# Shaping a nanobody against EthD

The target is EthD, an ethyl tert-butyl ether degradation protein from Pseudomonadota: MEKIATGATHDDPTVTFYVIYTGGPDARFDRNWYVDHHLPLVMKSWSKYGLESVAALFRSGEQNGTQVICECNFRDMAAVHAAFDSPEAAAVMADVIHFTELMPQRLRVVPI

The binder starts as this nanobody: EVQLVESGGGLVQAGGSLRLSCVASGITVENKFLAWYRQPPGNERDWVATIFGDDTRYADSVKGRFTVSRDNAKNTLYLQMNSLEPEDTATYYCWDWQGDIWGQGTLVTVSS

Predicted structure:
């Protein structure tokens, strides 16, 4: 059994952002492009600025509302600003048309 | 200080047109992921349109009637609204996704 050392290691407070795609269950969202192309592009573009991980969460079921969530963990808030203001941000944002017409919404969360 | 200031709202008859402006200061509108949202009375803010580079996107309820555009020389985002309907009545906001900056809004009232 491997021991999980999350949250208990060091004092570097991570910042979690969610990028949320809201719409009907039939709205176009190319999951294969998202996982195989977009998320790798995001990591390649922003890891040097302090992005630590991305994870895609897809809604189960056929209801309107939140269809896809991306959990993005950054080293700190300065890393978020550096990534979003970076030259690489243009390519990340331009890639959205390749997988969806839904508007990406951002939400910063504060863990308890 | 970064500011977005909307203007051009007012009272208009159904079937009429308005052009909203969003003037930016402290940032440039070029190469920003910018959006228009609207908040109908007593409701949540709803996404209306997005512009990034040459890529424009629209909510289904406004497609074919609204056009988003940008003038980099004037540092201004526009929303041309045609064939207005009473359901378009709302306070309209511009938003900078990257900086998470909202304007104060401009009220549009469409009478029947």
């Amino acid at each position: 059994m491997e021991k999980i050392a999350t949250g208990a290691t060091h004092d570097d407070p991570t910042v979690t952002f969610y990028v949320i795609y809201t719409g009907g269950p039939d709205a176009r969202f190319d999951r294969n492009w998202y996982v195989d192309h977009h998320l790798p592009l995001v990591m390649k573009s922003w890891s040097k600025y302090g992005l630590e991980s991305v994870a895609a969460l897809f809604r189960s079921g056929e209801q309107n509302g939140t269809q896809v969530i991306c959990e993005c963990n950054f080293r700190d808030m300065a890393a978020v600003h550096a990534a979003f203001d970076s030259p690489e941000a243009a390519a990340v944002m331009a890639d959205v048309i390749h997988f969806t017409e839904l508007m990406p919404q951002r939400l910063r969360v504060v863990p308890i | 200080e970064v500011q977005l200031v909307e203007s051009g709202g007012g009272l208009v008859q159904a079937g009429g047109s308005l052009r909203l402006s969003c003037v930016a200061s402290g940032i440039t509108v070029e190469n920003k992921f910018l959006a228009w949202y609207r908040q109908p009375p007593g409701n949540e803010r709803d996404w209306v349109a997005t512009i990034f580079g040459d890529d424009t996107r629209y909510a289904d309820s406004v497609k074919g009637r609204f056009t988003v555009s940008r003038d980099n020389a004037k540092n201004t985002l526009y929303l041309q609204m045609n064939s207005l309907e009473p359901e378009d009545t709302a306070t309209y906001y511009c938003w900078d996704w990257q900086g998470d900056i909202w304007g104060q809004g401009t009220l549009v009232t469409v009478s029947s």

Residues are numbered sequentially along each chain, not by an antibody scheme. All structures and binding effects here are computed, not measured in a laboratory.

The site is largely hydrophobic. EthD's helices supply Phe84, Ala90, Met93, Ala94 and Ile97, its strands Val19 and Arg106, and a loop Met103 and Pro104. The nanobody meets them with its three binding loops, CDR1 to CDR3, and framework residue Trp47. Every substitution is in the binder, and each variant is built on the running best, initially the starting design.

## Across the three binding loops

What does Phe33Leu + Arg57Val + Gly99Glu do? In CDR1, Phe33 rests on target Met93, Met103 and Pro104. In CDR2, Arg57 lies against target Ile97 and hydrogen-bonds to the backbone of target Thr100, while CDR3's Gly99 grazes target Arg106.

Predicted affinity falls sharply, and the starting design stays. No reliable bound structure emerges, so contacts cannot show which substitution is responsible.

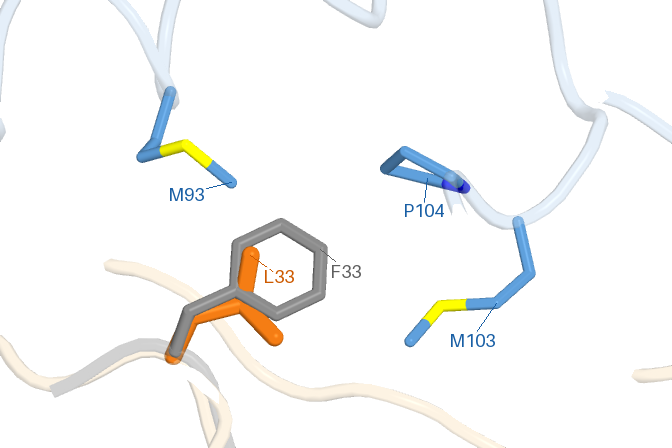
Phe33Leu overlaid on the earlier pose, with the old side chain gray, the new one orange, and target Met93, Met103 and Pro104 blue. Dashes in these pictures mark polar contacts in a single prediction; the text goes by what most predictions agree on, which may be fewer bonds.

How does Arg57Met + Gln98Phe fare? Arg57 touches target Ile97 and Thr100, and CDR3's Gln98 makes a backbone hydrogen bond to target Arg106.

Predicted affinity rises, making this the running best. Met57 gives up the hydrogen bond but lies along target Ile97, Glu101 and Met103. Phe98 keeps its backbone bond and adds contacts with target Trp46, Phe84, Ala89 and Met93, while binder Phe52 loses target Ala90. Burying more nonpolar surface probably helps, though neither substitution is tested alone.

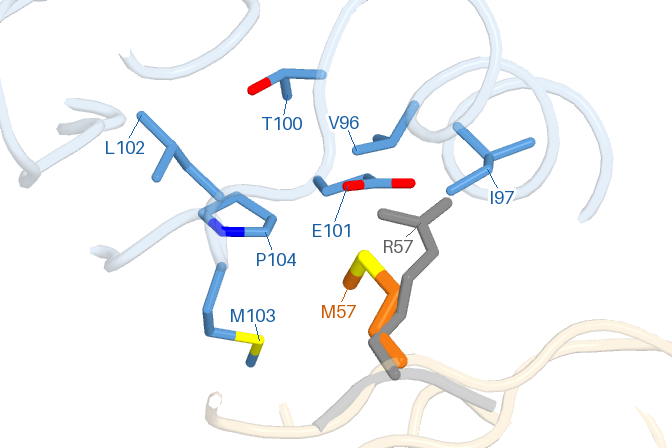
Arg57Met beside target Ile97, Thr100, Glu101 and Met103.

## Around the target's Met93 and Met103

What happens with Phe33Val + Thr50Gly? Phe33 covers target Met93, Met103 and Pro104, and CDR2's Thr50 also touches that Met103.

Predicted affinity holds about level, and the running best is unchanged. Val33 reaches only target Met93, and Gly50 makes no lasting contact. Binder Phe52 picks up target Met103 and Pro104 while leaving Ala94, and binder Met57 loses target Met103. The Phe52 ring may be compensating for the smaller side chains.

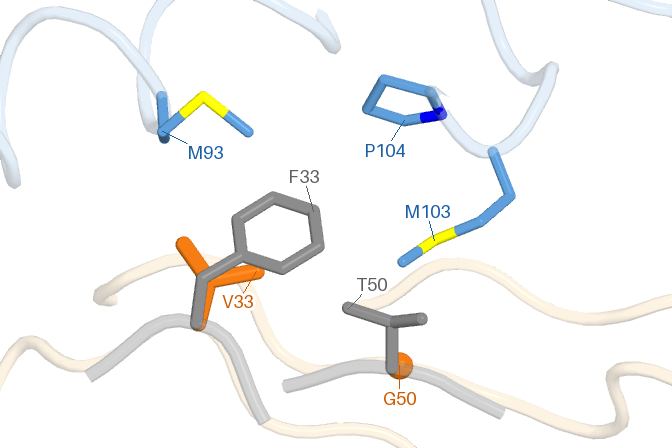
Phe33Val + Thr50Gly with target Met93, Met103 and Pro104.

What about Phe52Asp + Phe98Leu? CDR2's Phe52 sits on target Met93, Ala94 and Ile97, and Phe98 on target Trp46, Phe84, Ala89 and Met93.

There is a large fall in predicted affinity, with no dependable model of the complex. A charge facing a nonpolar helix could be costly, as could losing the ring at binder position 98.

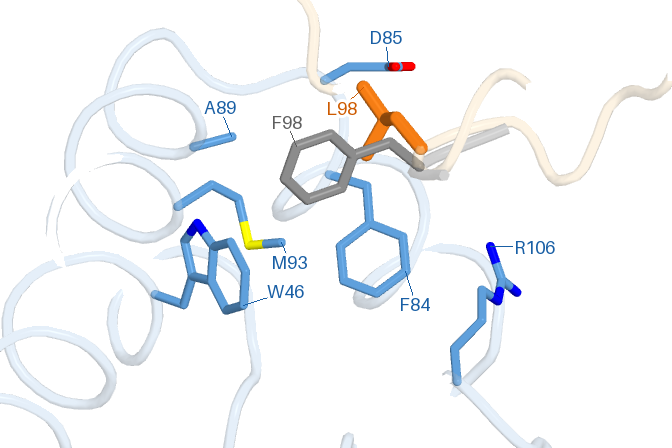
Phe98Leu overlaid on the earlier pose, near target Trp46, Phe84, Ala89 and Met93.

Where does Phe33Trp + Met57Lys + Gly99Arg lead? Phe33 contacts target Met93, Met103 and Pro104, Met57 contacts target Ile97, Glu101 and Met103, and Gly99 brushes target Arg106.

Predicted affinity falls steeply, and the binder's placement is uncertain. The larger ring may crowd the site, or the added charges may suit it poorly.

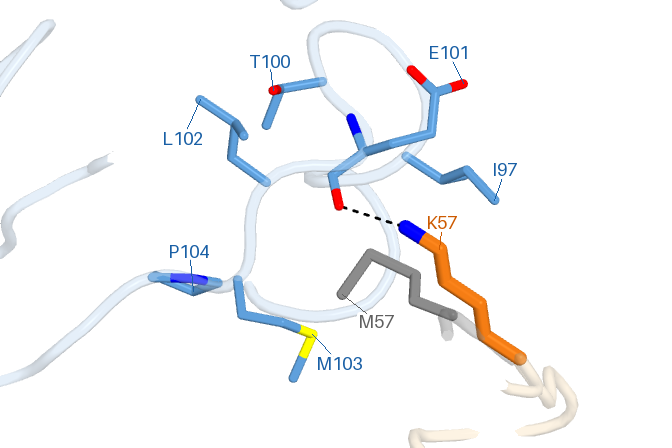
Met57Lys beside target Ile97, Glu101 and Met103.

What is the effect of Met57Gln + Phe98Asp? Met57 spans target Ile97, Glu101 and Met103, while Phe98 occupies the patch around target Phe84.

Predicted affinity falls far below the running best, without a trustworthy pose. Both replacements are polar, and burying aspartate among hydrophobic side chains is likely to be especially expensive.

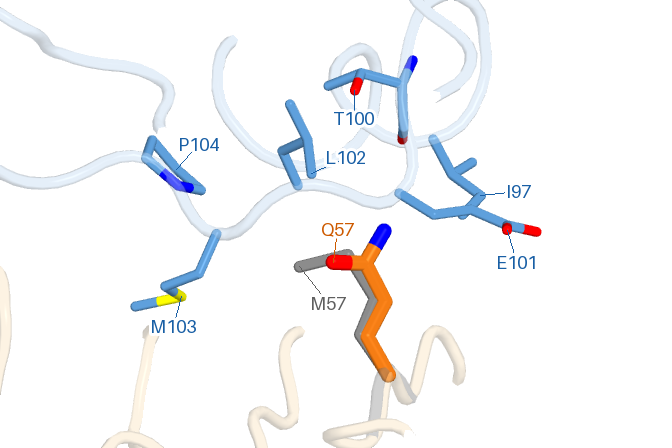
Met57Gln overlaid on the earlier pose, near target Ile97, Glu101 and Met103.

How does the interface respond to Phe33Arg + Thr50Lys? Both original residues touch target Met103, and Phe33 also reaches target Met93 and Pro104.

The variant cannot be placed reliably, and predicted affinity falls heavily. Methionine and proline offer no countercharge, which plausibly makes them poor partners for arginine and lysine.

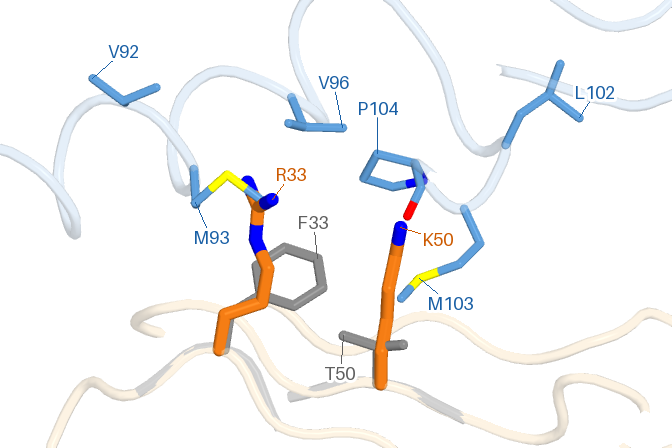
Phe33Arg + Thr50Lys overlaid on the earlier pose, facing target Met93, Met103 and Pro104.

## CDR3 and the target's Phe84

What comes of Asp55Glu + Phe98Leu? CDR2's Asp55 only skims target Ala94 and Ile97, whereas Phe98 nestles against target Trp46, Phe84, Ala89 and Met93.

Predicted affinity falls sharply, leaving no reliable contacts to read. Aspartate to glutamate is a mild change at the rim, so suspicion rests on Leu98, though it is not isolated.

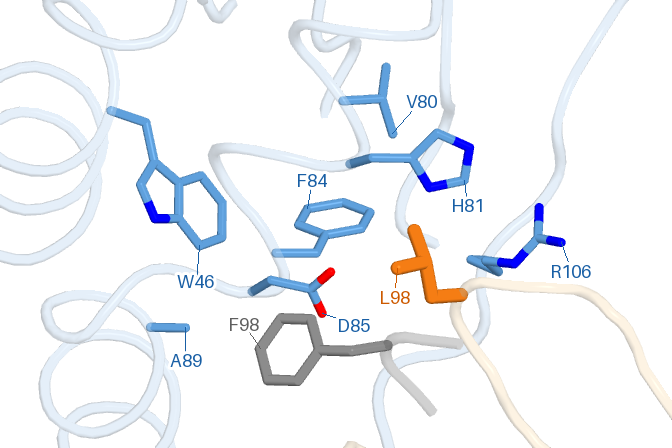
Phe98Leu among target Trp46, Phe84, Ala89 and Arg106.

What does Phe33His + Thr50Trp + Trp97Ala bring? Phe33 and Thr50 share target Met103. CDR3's Trp97 presses against target Val19, Phe84, Met93 and Arg106, hydrogen-bonds to the backbone of target Pro104, and bonds through its own backbone to target Arg106.

The fall in predicted affinity is large, and the bound arrangement is unclear. Alanine can replace neither tryptophan's broad surface nor its side-chain hydrogen bond, a likely cost, although the other substitutions may contribute.

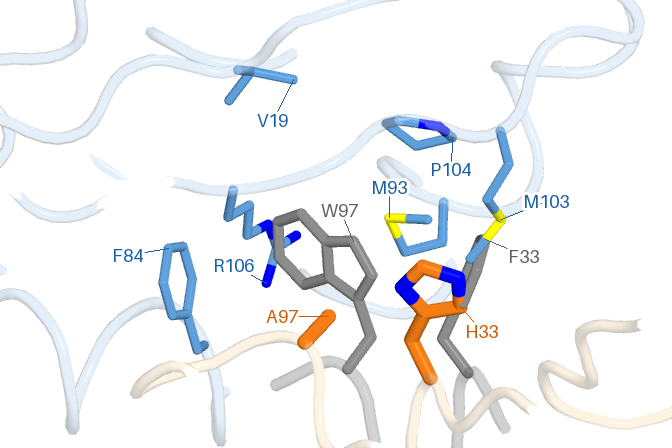
Trp97Ala + Phe33His with target Val19, Phe84, Met93, Pro104 and Arg106.

How about Asp55Glu + Trp97Asn? Asp55 lightly touches target Ala94 and Ile97, while Trp97 sits amid target Val19, Phe84, Met93 and Arg106.

Predicted affinity falls a long way, with no convincing complex. Asparagine can form hydrogen bonds but is probably too small and polar to fill tryptophan's place.

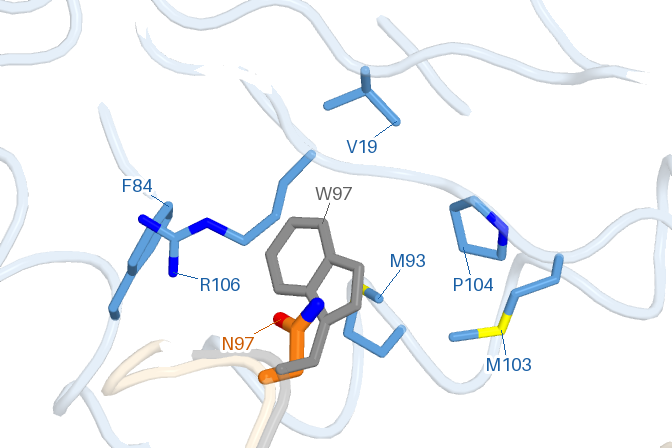
Trp97Asn overlaid on the earlier pose, near target Val19, Phe84, Pro104 and Arg106.

What follows from Phe33Val + Phe98Ile? Both rings touch target Met93, with Phe33 extending to target Met103 and Pro104, and Phe98 to target Trp46, Phe84 and Ala89.

Predicted affinity falls steeply, and the pose is unresolved. Since Val33 is tolerated alongside Gly50, Ile98 is the likelier cause: a branched side chain may fit poorly where a flat ring lies.

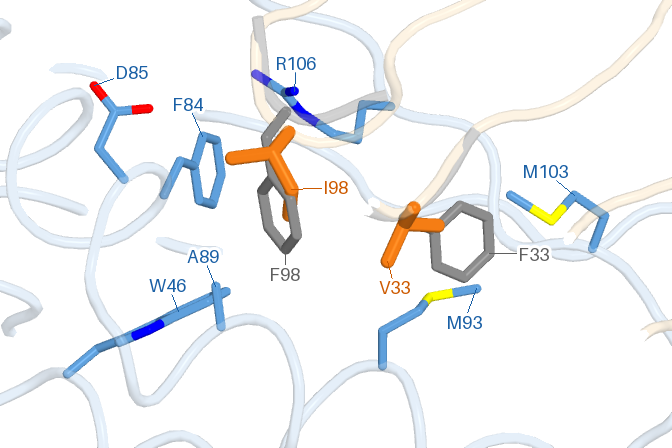
Phe98Ile + Phe33Val with target Trp46, Phe84, Met93 and Met103.

## Along the target's helices

What does Asn31Thr + Phe52Met change? CDR1's Asn31 just reaches target Ala90, and Phe52 lies on target Met93, Ala94 and Ile97.

Predicted affinity rises, and both substitutions join the running best. Thr31 remains marginal at target Ala90, while Met52 touches target Met93 and Ala94. Flexible methionine may follow the helix better, but the contacts alone do not explain the gain.

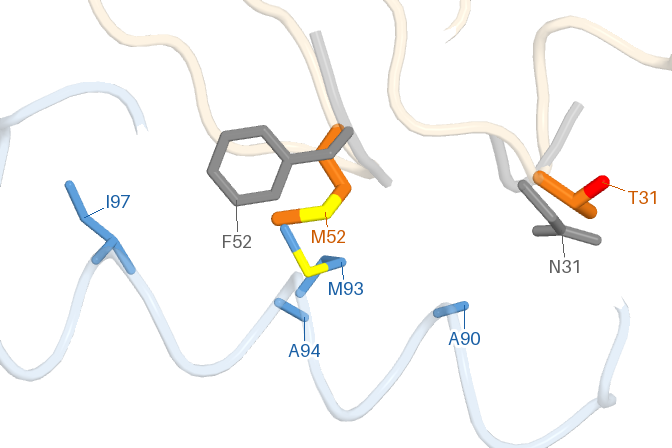
Phe52Met + Asn31Thr along target Ala90, Met93, Ala94 and Ile97.

How does Met52Phe + Gly99Arg compare? Met52 rests on target Met93 and Ala94, and Gly99 grazes target Arg106.

Here predicted affinity falls. Phe52 keeps the same partners, and Arg99 forms a salt bridge with target Asp85. Methionine may be the better fit, and a salt bridge need not repay the cost of pulling its charges out of water.

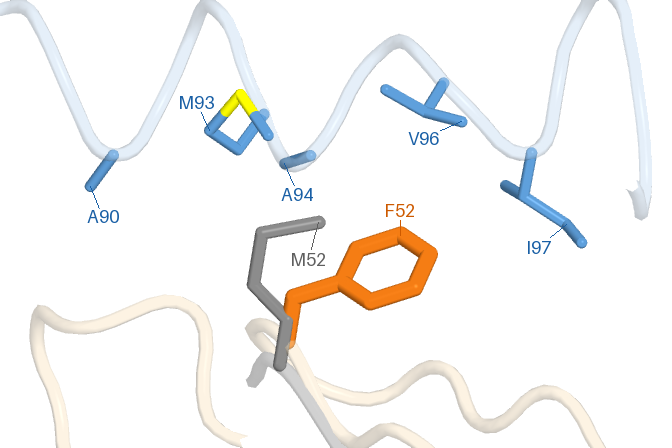
Met52Phe beside target Ala90, Met93 and Ala94.

What happens with Phe33Tyr + Gly99Arg? Phe33 covers target Met93, Met103 and Pro104, while Gly99 has little contact with target Arg106.

Predicted affinity falls. Tyr33 preserves the ring's contacts and Arg99 pairs with target Asp85, so the contacts offer no clear reason for the loss.

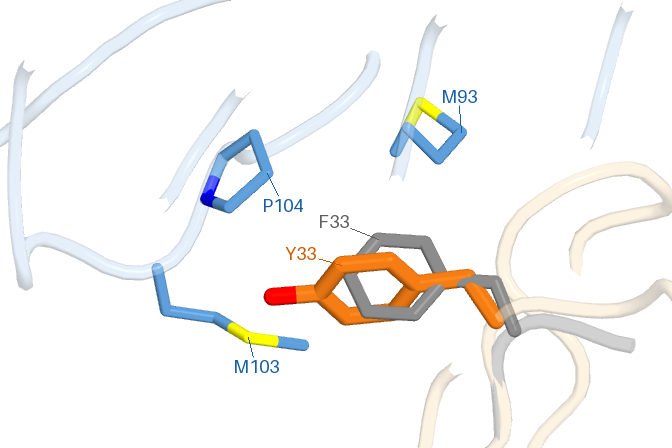
Phe33Tyr against target Met93, Met103 and Pro104.

Where does Phe33Tyr + Met52Phe + Gly53Met land? Phe33 and Met52 share target Met93, and CDR2's Gly53 has no lasting partner on the target.

Predicted affinity falls sharply. Tyr33 retains target Met93, Met103 and Pro104, Phe52 touches target Ala90, Met93 and Ala94, and Met53 gains no stable contact. The cause may lie within CDR2, since glycine permits backbone shapes that other residues resist.

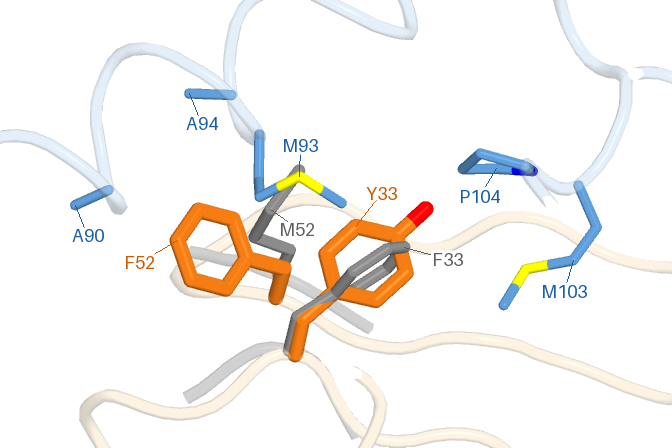
Phe33Tyr + Met52Phe with target Ala90, Met93, Ala94 and Met103.

## Near the target's Asp85 and Arg106

What is the effect of Thr31Ser + Phe98Val? Thr31 brushes target Ala90, while Phe98 fills the patch by target Phe84 and bonds through its backbone to target Arg106.

A large fall in predicted affinity follows, with no reliable structure. Valine probably covers too little of the patch, although a role for Ser31 cannot be excluded.

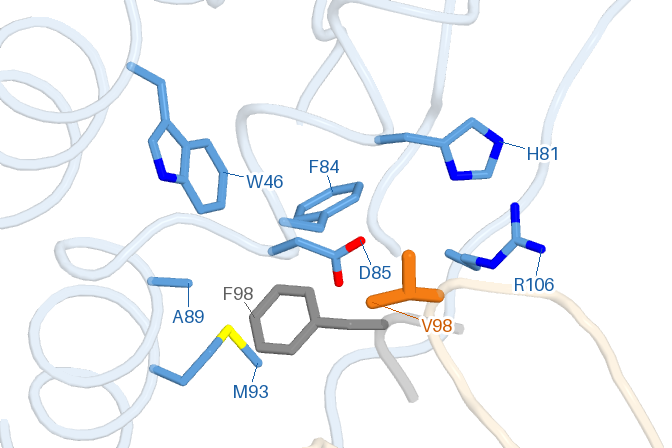
Phe98Val among target Trp46, Phe84, Ala89 and Met93.

How does Lys32Glu + Phe33Tyr + Gly99Arg fare? CDR1's Lys32 skims target Asp85, Phe33 lies on target Met93, Met103 and Pro104, and Gly99 grazes target Arg106.

Predicted affinity rises, and this becomes the running best. Tyr33 keeps the ring's partners, Arg99 forms a salt bridge with target Asp85, and binder Met52 gains target Ala90. Only Lys32Glu separates this variant from Phe33Tyr + Gly99Arg, so it earns the credit in this setting. Glu32 has no persistent target contact, and may act indirectly by removing a positive charge that competes with Arg99 for target Asp85.

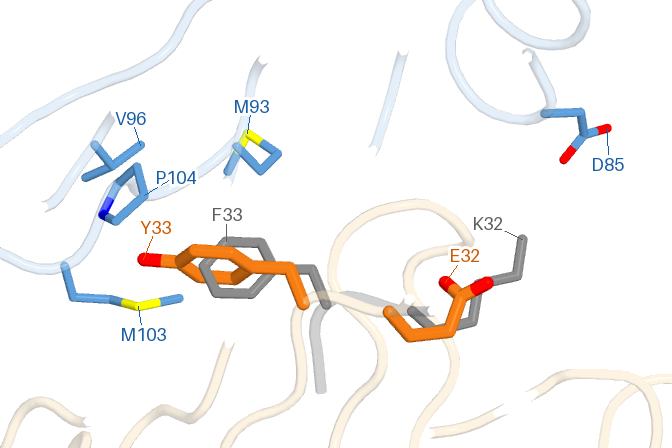
Phe33Tyr + Lys32Glu with target Asp85, Met93, Met103 and Pro104.

What comes of Phe98Tyr + Asp100Pro? Phe98 now touches target Phe84, Ala89 and Met93 and keeps its backbone bond to target Arg106, against which CDR3's Asp100 also rests.

Predicted affinity falls steeply, no dependable pose emerges, and the running best stands. The hydroxyl may suit the nonpolar patch poorly, or proline may distort CDR3.

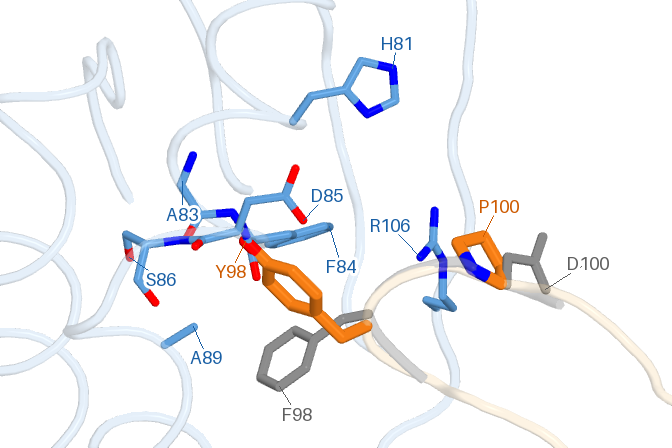
Phe98Tyr + Asp100Pro overlaid on the earlier pose, near target Phe84, Ala89 and Arg106.

## The whole interface

The best design overall carries Asn31Thr + Lys32Glu + Phe33Tyr + Phe52Met + Arg57Met + Gln98Phe + Gly99Arg: EVQLVESGGGLVQAGGSLRLSCVASGITVETEYLAWYRQPPGNERDWVATIMGDDTMYADSVKGRFTVSRDNAKNTLYLQMNSLEPEDTATYYCWDWFRDIWGQGTLVTVSS

Its predicted affinity is far above that of the starting design, though confidence in the modelled interface is only moderate.

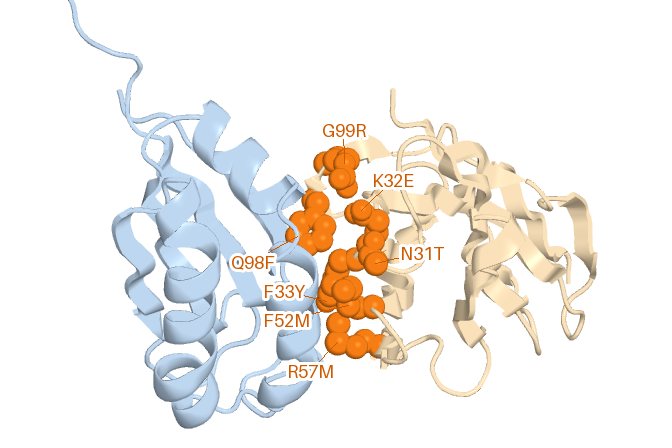
The final complex, with EthD pale blue, the nanobody pale orange, and side chains that differ from the start as orange spheres.

The predictions favor a binder built around two aromatic residues in CDR3. Trp97 lies among target Val19, Phe84 and Met93, Phe98 covers target Phe84, Ala89 and Met93, and both make backbone hydrogen bonds to target Arg106. Every variant replacing either ring fares far worse, although each carries other substitutions too. Binder Trp47, Thr50 and Trp95 add cover over target Met103.

Around this core, the predictions favor methionine at binder positions 52 and 57, against target Ala94 and Ile97. Binder position 33 accepts phenylalanine, or tyrosine or valine in particular combinations. At the rim, binder Arg99 pairs with target Asp85, but improves the prediction only in the variant that also has Glu32. The computed results argue against adding charges opposite the hydrophobic center or shrinking the CDR3 rings, and, more tentatively, against replacing binder Gly53 or putting proline at binder position 100.